The binder covered a largely helical surface of Csm2, a CRISPR system Cms protein from Archaeoglobales, where lysines and arginines lie among tyrosines and other nonpolar side chains. The starting design, an 80-residue minibinder, met this surface with its second and third helices and the loop between them.

Target sequence (possibly one domain of the protein): MSEFVELFEKGDFVELGLEIYNEFKRIDKDKRIPRNKKYETKYNTVIKKLTEKYDPVRKSEDFFKLNDWDINKLSFIIATDSVARSLKTSQIRRILNMSTAIYRKIKEQKSGQSVTREITKLSYTLAYTLGRHKELEPLARVLNKAVSKLNDEKDYVKVHDFLQAVVAYHKLLGGD

Starting design: MTPEEYREILEAAREVLRELLARARARGGDNEDLEDDIEDQIDFIDFLIDMSYNGDFNDAEDLEEPLAYLEELRDRLEAQ

Here is the predicted structure of the unmutated complex.
Amino acid sequence: MSEFVELFEKGDFVELGLEIYNEFKRIDKDKRIPRNKKYETKYNTVIKKLTEKYDPVRKSEDFFKLNDWDINKLSFIIATDSVARSLKTSQIRRILNMSTAIYRKIKEQKSGQSVTREITKLSYTLAYTLGRHKELEPLARVLNKAVSKLNDEKDYVKVHDFLQAVVAYHKLLGGD
Amino acid sequence: MTPEEYREILEAAREVLRELLARARARGGDNEDLEDDIEDQIDFIDFLIDMSYNGDFNDAEDLEEPLAYLEELRDRLEAQ
Repeated sequence: MSEFVELFEKGDFVELGLEIYNEFKRIDKDKRIPRNKKYETKYNTVIKKLTEKYDPVRKSEDFFKLNDWDINKLSFIIATDSVARSLKTSQIRRILNMSTAIYRKIKEQKSGQSVTREITKLSYTLAYTLGRHKELEPLARVLNKAVSKLNDEKDYVKVHDFLQAVVAYHKLLGGD
Repeated sequence: MTPEEYREILEAAREVLRELLARARARGGDNEDLEDDIEDQIDFIDFLIDMSYNGDFNDAEDLEEPLAYLEELRDRLEAQ
């Protein structure tokens, strides 16, 4: 069992994130690894091992049944893959700011029409951004699936919590 | 705010970004990342204008993030 998998199962995401950050930097600086092989190397060294123990595709199918620790694990894997793909902070921040607008309206107990409109804007922005930035694909896949299965608008808070965690881990992992 | 007022602000922002892009290109050095980010923001503003004509993204709240990021891009250029 790899050191990364052991830390992941223990939930020690700060230490795991620092270890992965160092490994990603090592791969980035290794001139023997061609630029077009950097992602594949990061995937095989780190991400594949984590996803074999915790499959983000399968877990996101029942997103709203996930407990808080599952949300943390899912967000960490998505952030790791996003950093490995070189997803920029600016793209995640654009999405987070829209999600914050949704979250604020829920906390203000505004009508469902107002919240639904903001969720629609998020969906349009995800589709647009993915068309220009394929590195968004892991994050967009989870968000689109979660939004499509959203029954009660108050449950969007869990989507917002997931996205906040992705942003935090993206920065820990050395996201630009 | 009217859709026309919303789009006028976006069009003004797009012109500011075009000026920033021209300045970034003129400076030389390793500005490719900044130029790419400015170009991406121009394309995003074009997207917002298109969605406005379709009846979406016409609220003052929808301008907050795009304008804030424009100012960040300006600050990055001026810090050089």

All structures and effects described here were computed, and none was confirmed by experiment. Mutations were made in the binder, and each design was built from and compared with the best so far, called the working design.

## Design 1: D59G

D59, in the binder's loop, formed a salt bridge with the target's K121 and lay near its like-charged E118. For D59G, binding was expected to fall. G59 made no steady contact, and the binder's F57 lost its hold on the target's M98 and K121. Glycine may have made the loop too flexible to keep F57 seated.

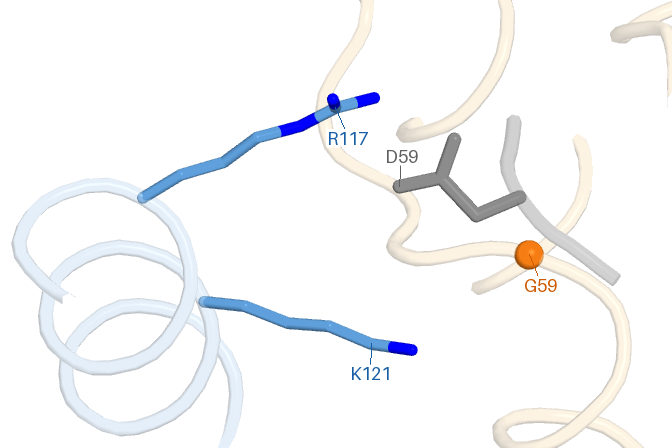
D59G beside the target's R117 and K121, with the old side chain in gray, the new one in orange and target residues in blue. Throughout, dashed lines are the polar contacts of just the one model drawn; the text goes by what most predictions agree on, which may be fewer bonds.

## Design 2: D59N

D59N replaced the same partner of the target's K121 with a neutral residue of similar shape. Predicted binding held about level, and the working design was retained. N59 had no steady contact either, while the binder's D56 came to rest against K121. The salt bridge thus seemed dispensable, which suggested that glycine's cost lay in loop conformation.

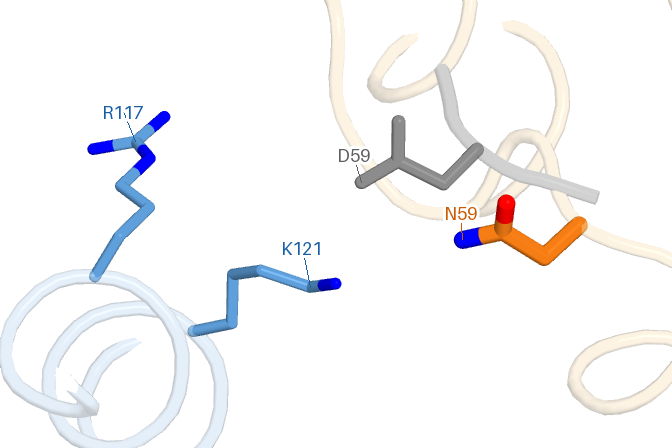
D59N with the target's R117 and K121.

## Design 3: D43L and F47N

On the binder's second helix, D43 paired with the target's R132 and made a backbone hydrogen bond to Y128, while F47 lay against the target's Y124, T125 and Y128. Following D43L and F47N, the target was predicted to be bound far worse than by the working design. No reliable pose emerged. A small amide would cover the tyrosines poorly, but the two mutations could not be separated.

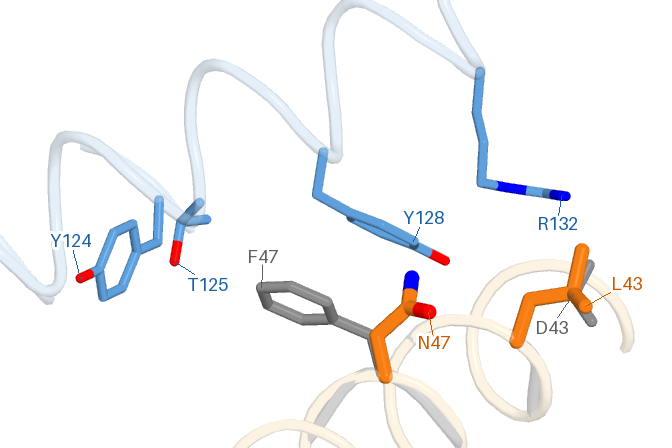
D43L and F47N laid onto the earlier design's pose, with the target's Y124, T125, Y128 and R132.

## Design 4: F44L

F44, on the second helix, rested against the target's R94 and Y128, and its backbone hydrogen-bonded to Y128. For F44L, expected binding fell sharply, and the binder could not be placed with confidence. Leucine is also hydrophobic, so the site probably needed the breadth of a flat ring to fill the space between arginine and tyrosine.

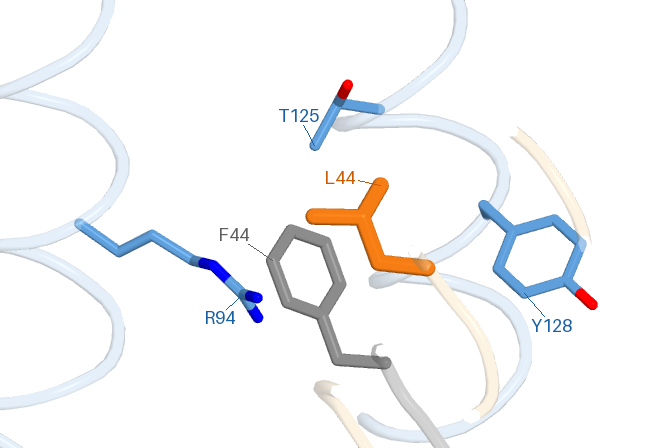
F44L with the target's R94, T125 and Y128.

## Design 5: D37N

D37, earlier on that helix, formed a salt bridge with K88 in a target loop. When D37N was applied, the modelled interaction weakened. N37 only grazed the target's S90, and the binder's D33 took over the pairing with K88. A negative charge at position 37 appeared to matter, with D33 an incomplete substitute.

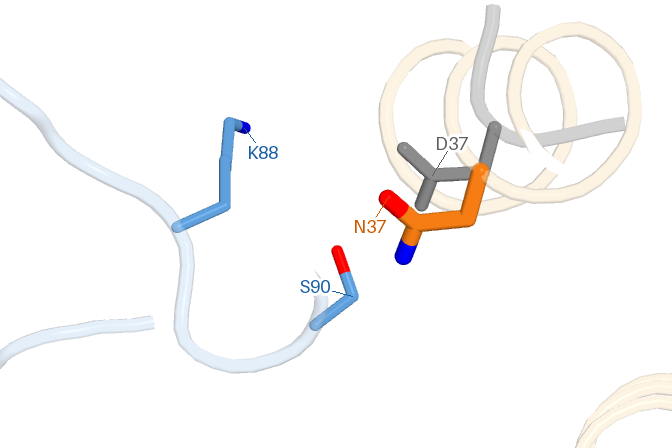
D37N with the target's K88 and S90.

## Design 6: D40E and D43V

The binder's D40 hydrogen-bonded to the target's Q91 and H133 and formed salt bridges with R94 and R132, while D43 engaged R132 and Y128. Following D40E and D43V, predicted binding was far worse, and no dependable complex was obtained. The longer glutamate may have overshot its partners, or the branched valine may have crowded Y128; either could have been responsible.

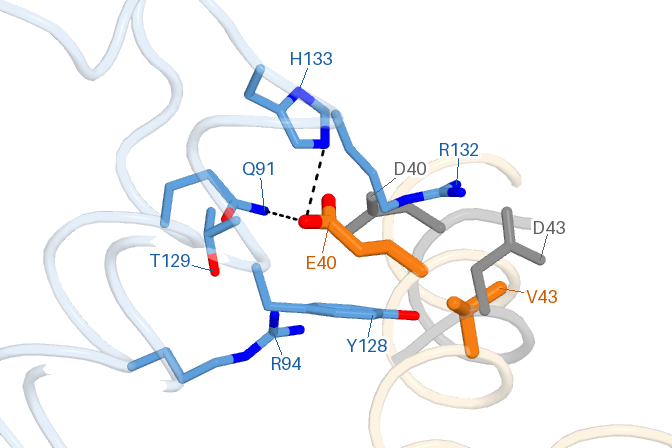
D40E and D43V with the target's Q91, R94, Y128, R132 and H133.

## Design 7: D43G

D43G removed the side chain that lay against the target's R132 and formed a salt bridge with it. Binding was expected to rise, and this became the working design. G43 gave up R132 but kept the backbone hydrogen bond to the target's Y128. Without a side chain here, the helix may have settled more comfortably against that tyrosine.

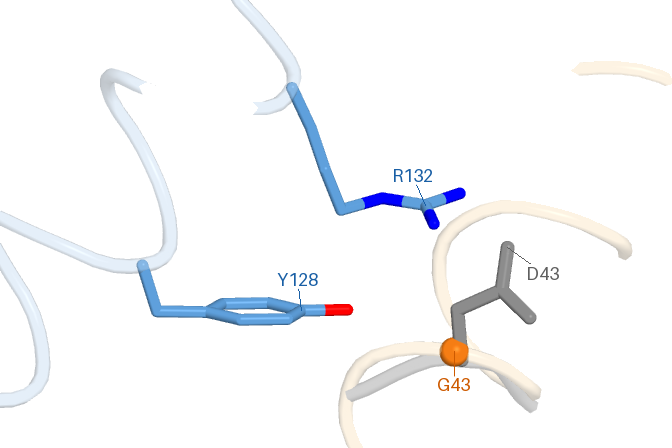
D43G with the target's Y128 and R132.

## Design 8: Y69Q

Y69, on the binder's third helix, leaned on the target's S90. When Y69Q was applied, predicted binding persisted essentially unchanged, and the mutation was not kept. Q69 scarcely reached S90, while the binder's F44 and D62 gained contact with the target's T125 and K121, respectively. The ring at position 69 seemed to contribute little.

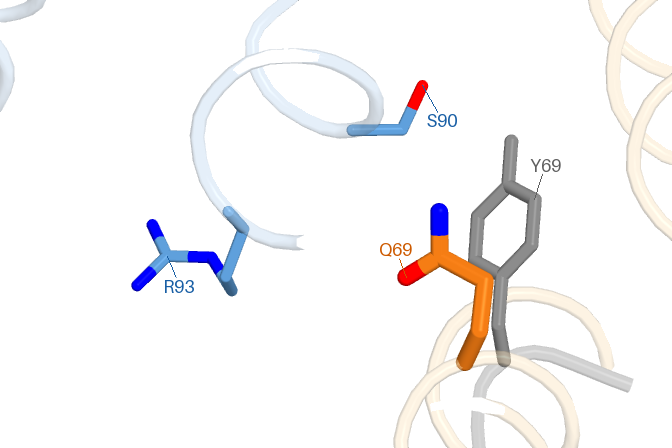
Y69Q with the target's S90 and R93.

## Design 9: D56F and Y69W

The binder's loop residue D56 only brushed the target's R117 and Y124, and Y69 lay against S90. Following D56F and Y69W, the target was predicted to be bound about as well as by the working design, which stayed in place. F56 settled against Y124, W69 remained on S90, and the binder's E64 gained a salt bridge with the target's R104. The added contacts brought no net benefit, perhaps because both mutated sites were peripheral.

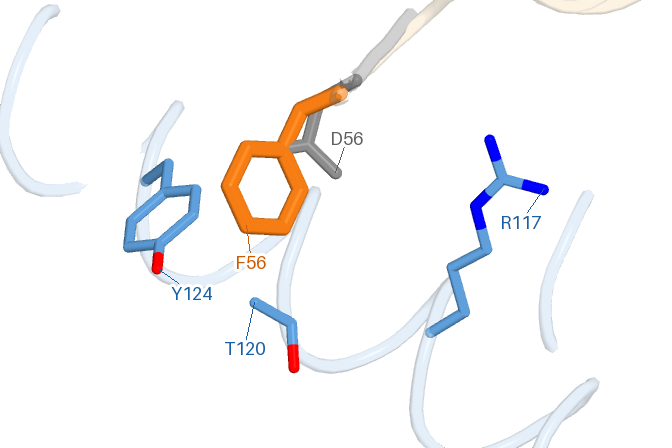
D56F with the target's R117, T120 and Y124.

## Design 10: F57Y

F57 reached from the binder's loop to the target's M98 and K121. For F57Y, binding was expected to fall. Y57 kept both contacts, added the target's Y124 and hydrogen-bonded to T125. However, the binder's F44 lost both its packing and its backbone hydrogen bond with the target's Y128, and D59 lost its salt bridge with K121. Accommodating the hydroxyl may have shifted the binder, trading central contacts for less useful ones.

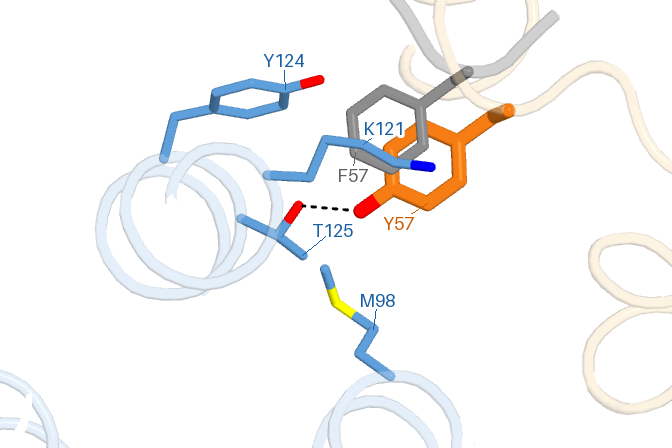
F57Y with the target's M98, K121, Y124 and T125.

## Design 11: F47M

F47 lay across the target's Y124, T125 and Y128. When F47M was applied, modelled binding weakened greatly. M47 made only glancing contact with Y124. In the binder's loop, F57 lost the target's M98 and G55 lost a backbone hydrogen bond to R117. A narrow, flexible side chain apparently could not replace the ring against the two tyrosines.

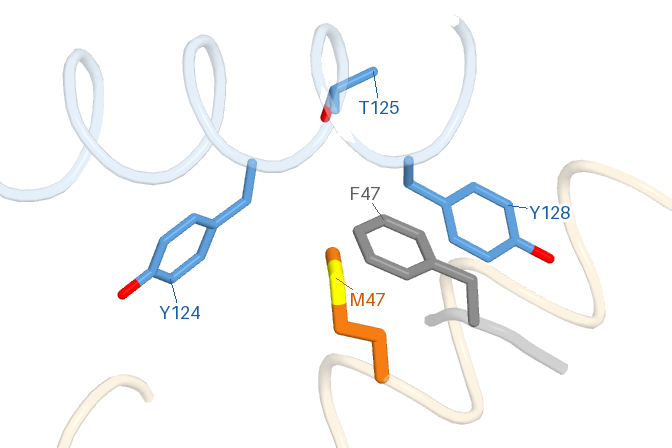
F47M with the target's Y124, T125 and Y128.

## Design 12: F44M and F47L

The binder's F44 and F47 together covered the target's R94, Y124, T125 and Y128. Following F44M and F47L, predicted binding was far worse, with no trustworthy pose. Neither mutation could be blamed alone, but the result agreed with the single substitutions at both positions: hydrophobic character without a ring appeared insufficient.

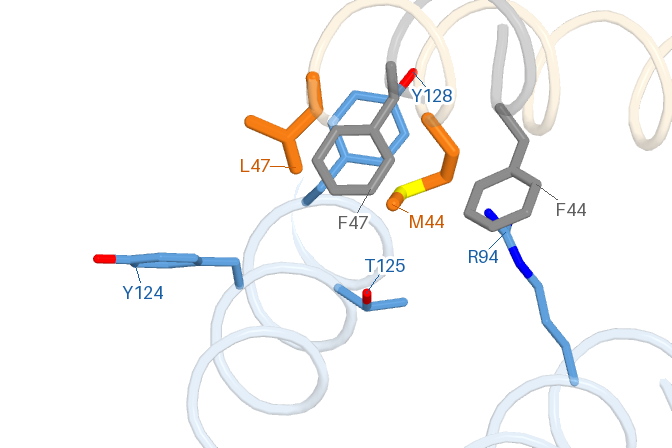
F44M and F47L with the target's R94, Y124, T125 and Y128.

## Design 13: D37E and G43P

The binder's D37 paired with the target's K88, and the backbone of G43 hydrogen-bonded to Y128. For D37E with G43P, expected binding fell steeply, and the placement of the binder became uncertain. Proline lacks an amide hydrogen and tends to distort helices, making it the likelier cause, although the longer acid was never tested alone.

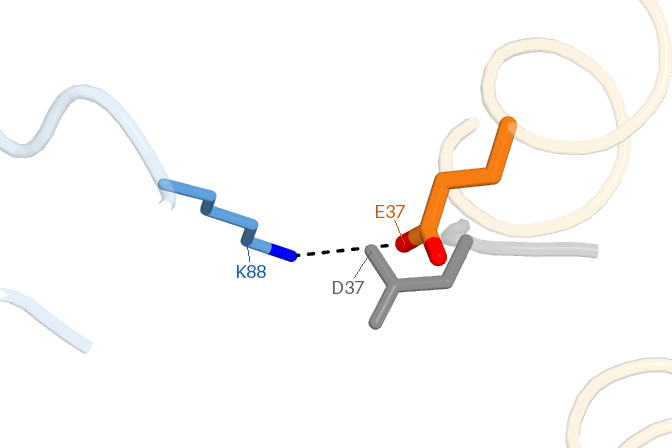
D37E with the target's K88.

## Design 14: Y69E

Y69E put an acid in place of the ring that leaned on the target's S90. Predicted binding stayed about the same, and the working design was unchanged. E69 hardly met S90, and the binder's F44 again gained the target's T125. The position appeared tolerant of both size and charge.

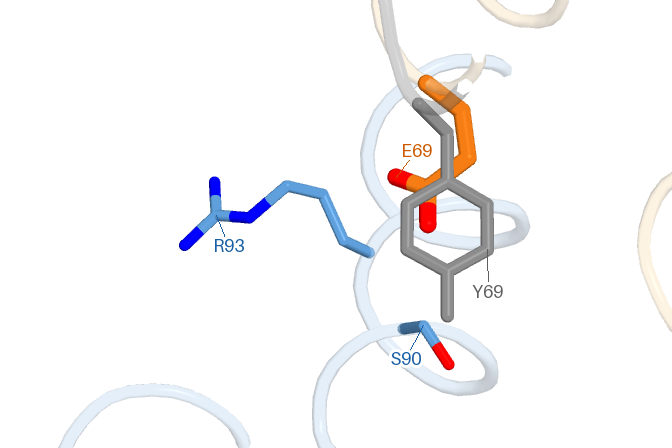
Y69E with the target's S90 and R93.

## Design 15: D62F and E65D

On the binder's third helix, D62 formed a salt bridge with the target's K121, and E65 lay along R94 and N97. Following D62F and E65D, the target was predicted to be bound better, and both mutations entered the working design.

F62 nestled among the target's M98, A101, I102, K105 and K121, while D65 hydrogen-bonded to N97. The binder's F44 gained M98, D59 switched its salt bridge from K121 to K105, and G55 lost its bond to R117. The ring plausibly filled a nonpolar patch walled by lysine side chains, and the shorter acid may have suited N97, but their contributions were not separated.

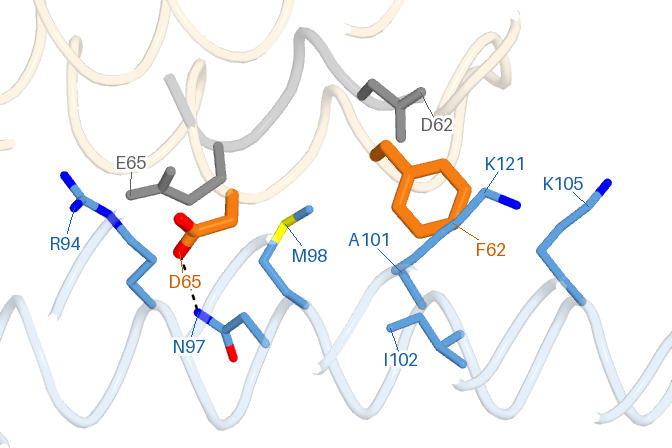
D62F and E65D with the target's R94, N97, M98, A101, I102, K105 and K121.

## Design 16: Q41N

Q41, on the binder's second helix, hydrogen-bonded to the target's R94. For Q41N, binding was expected to rise, and the mutation was carried forward. N41 had no steady target contact, but the binder's D65 now lay against R94 and Y69 hydrogen-bonded to the target's S90. The shorter amide may have left room around R94, although the contacts did not clearly explain the gain.

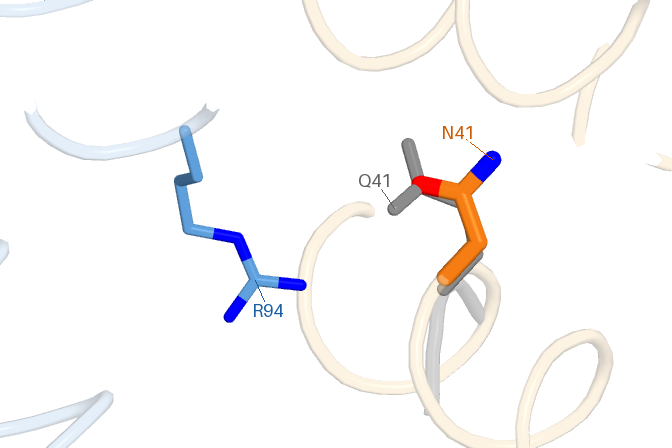
Q41N with the target's R94.

## Design 17: D40V

The binder's D40 sat amid the target's Q91, R94, R132 and H133. When D40V was applied, predicted binding weakened drastically, and no credible pose remained. Valine offers neither charge nor side-chain hydrogen bonds, so it probably left this polar cluster without a partner.

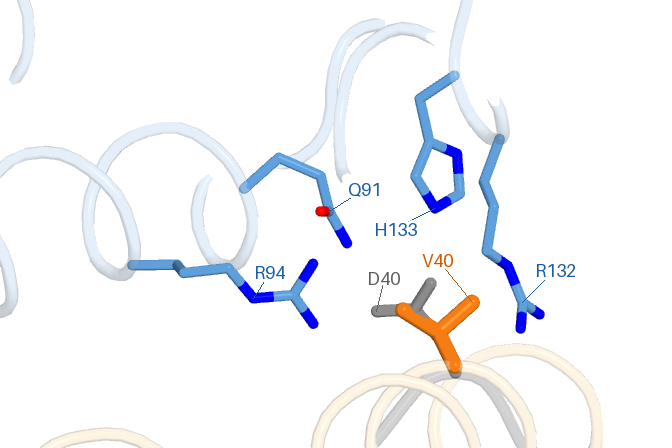
D40V laid onto the earlier design's pose, with the target's Q91, R94, R132 and H133.

## The final design

Design 16, carrying Q41N, D43G, D62F and E65D, was the best overall. Its interface was modelled with confidence, and its predicted binding was far better than that of the starting design.

Final sequence: MTPEEYREILEAAREVLRELLARARARGGDNEDLEDDIEDNIGFIDFLIDMSYNGDFNDAEFLEDPLAYLEELRDRLEAQ

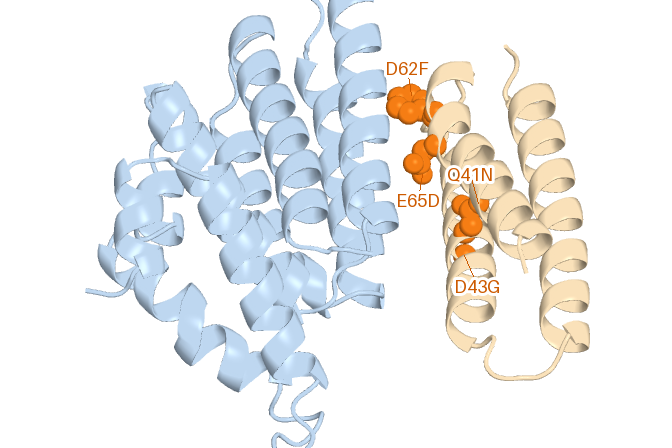
The final complex, with the target in pale blue, the binder in pale orange and side chains that differ from the start as orange spheres.

The predictions favored a binder that covered the target's nonpolar surface with phenylalanines. The binder's F44 and F47 carried the contact around the target's Y124 and Y128, with F57 beside M98 and K121. F62, introduced together with D65, extended this cover to the target's A101 and I102. Next to these rings, the predictions favored aspartate at binder position 40 for the target's Q91, R94, R132 and H133, and aspartate at 37 for K88.

Elsewhere, smaller residues were preferred, namely glycine at binder position 43 and asparagine at 41, even though each gave up a polar contact. Position 69 tolerated varied side chains, and 59 did not need its charge when tested. The changes to avoid were nonaromatic residues at 44 or 47, loss of the acid at 37 or 40, a hydroxyl on the ring at 57 and glycine at 59. Leucine, valine and proline at 43 were also suspect, though each was tried only alongside another mutation.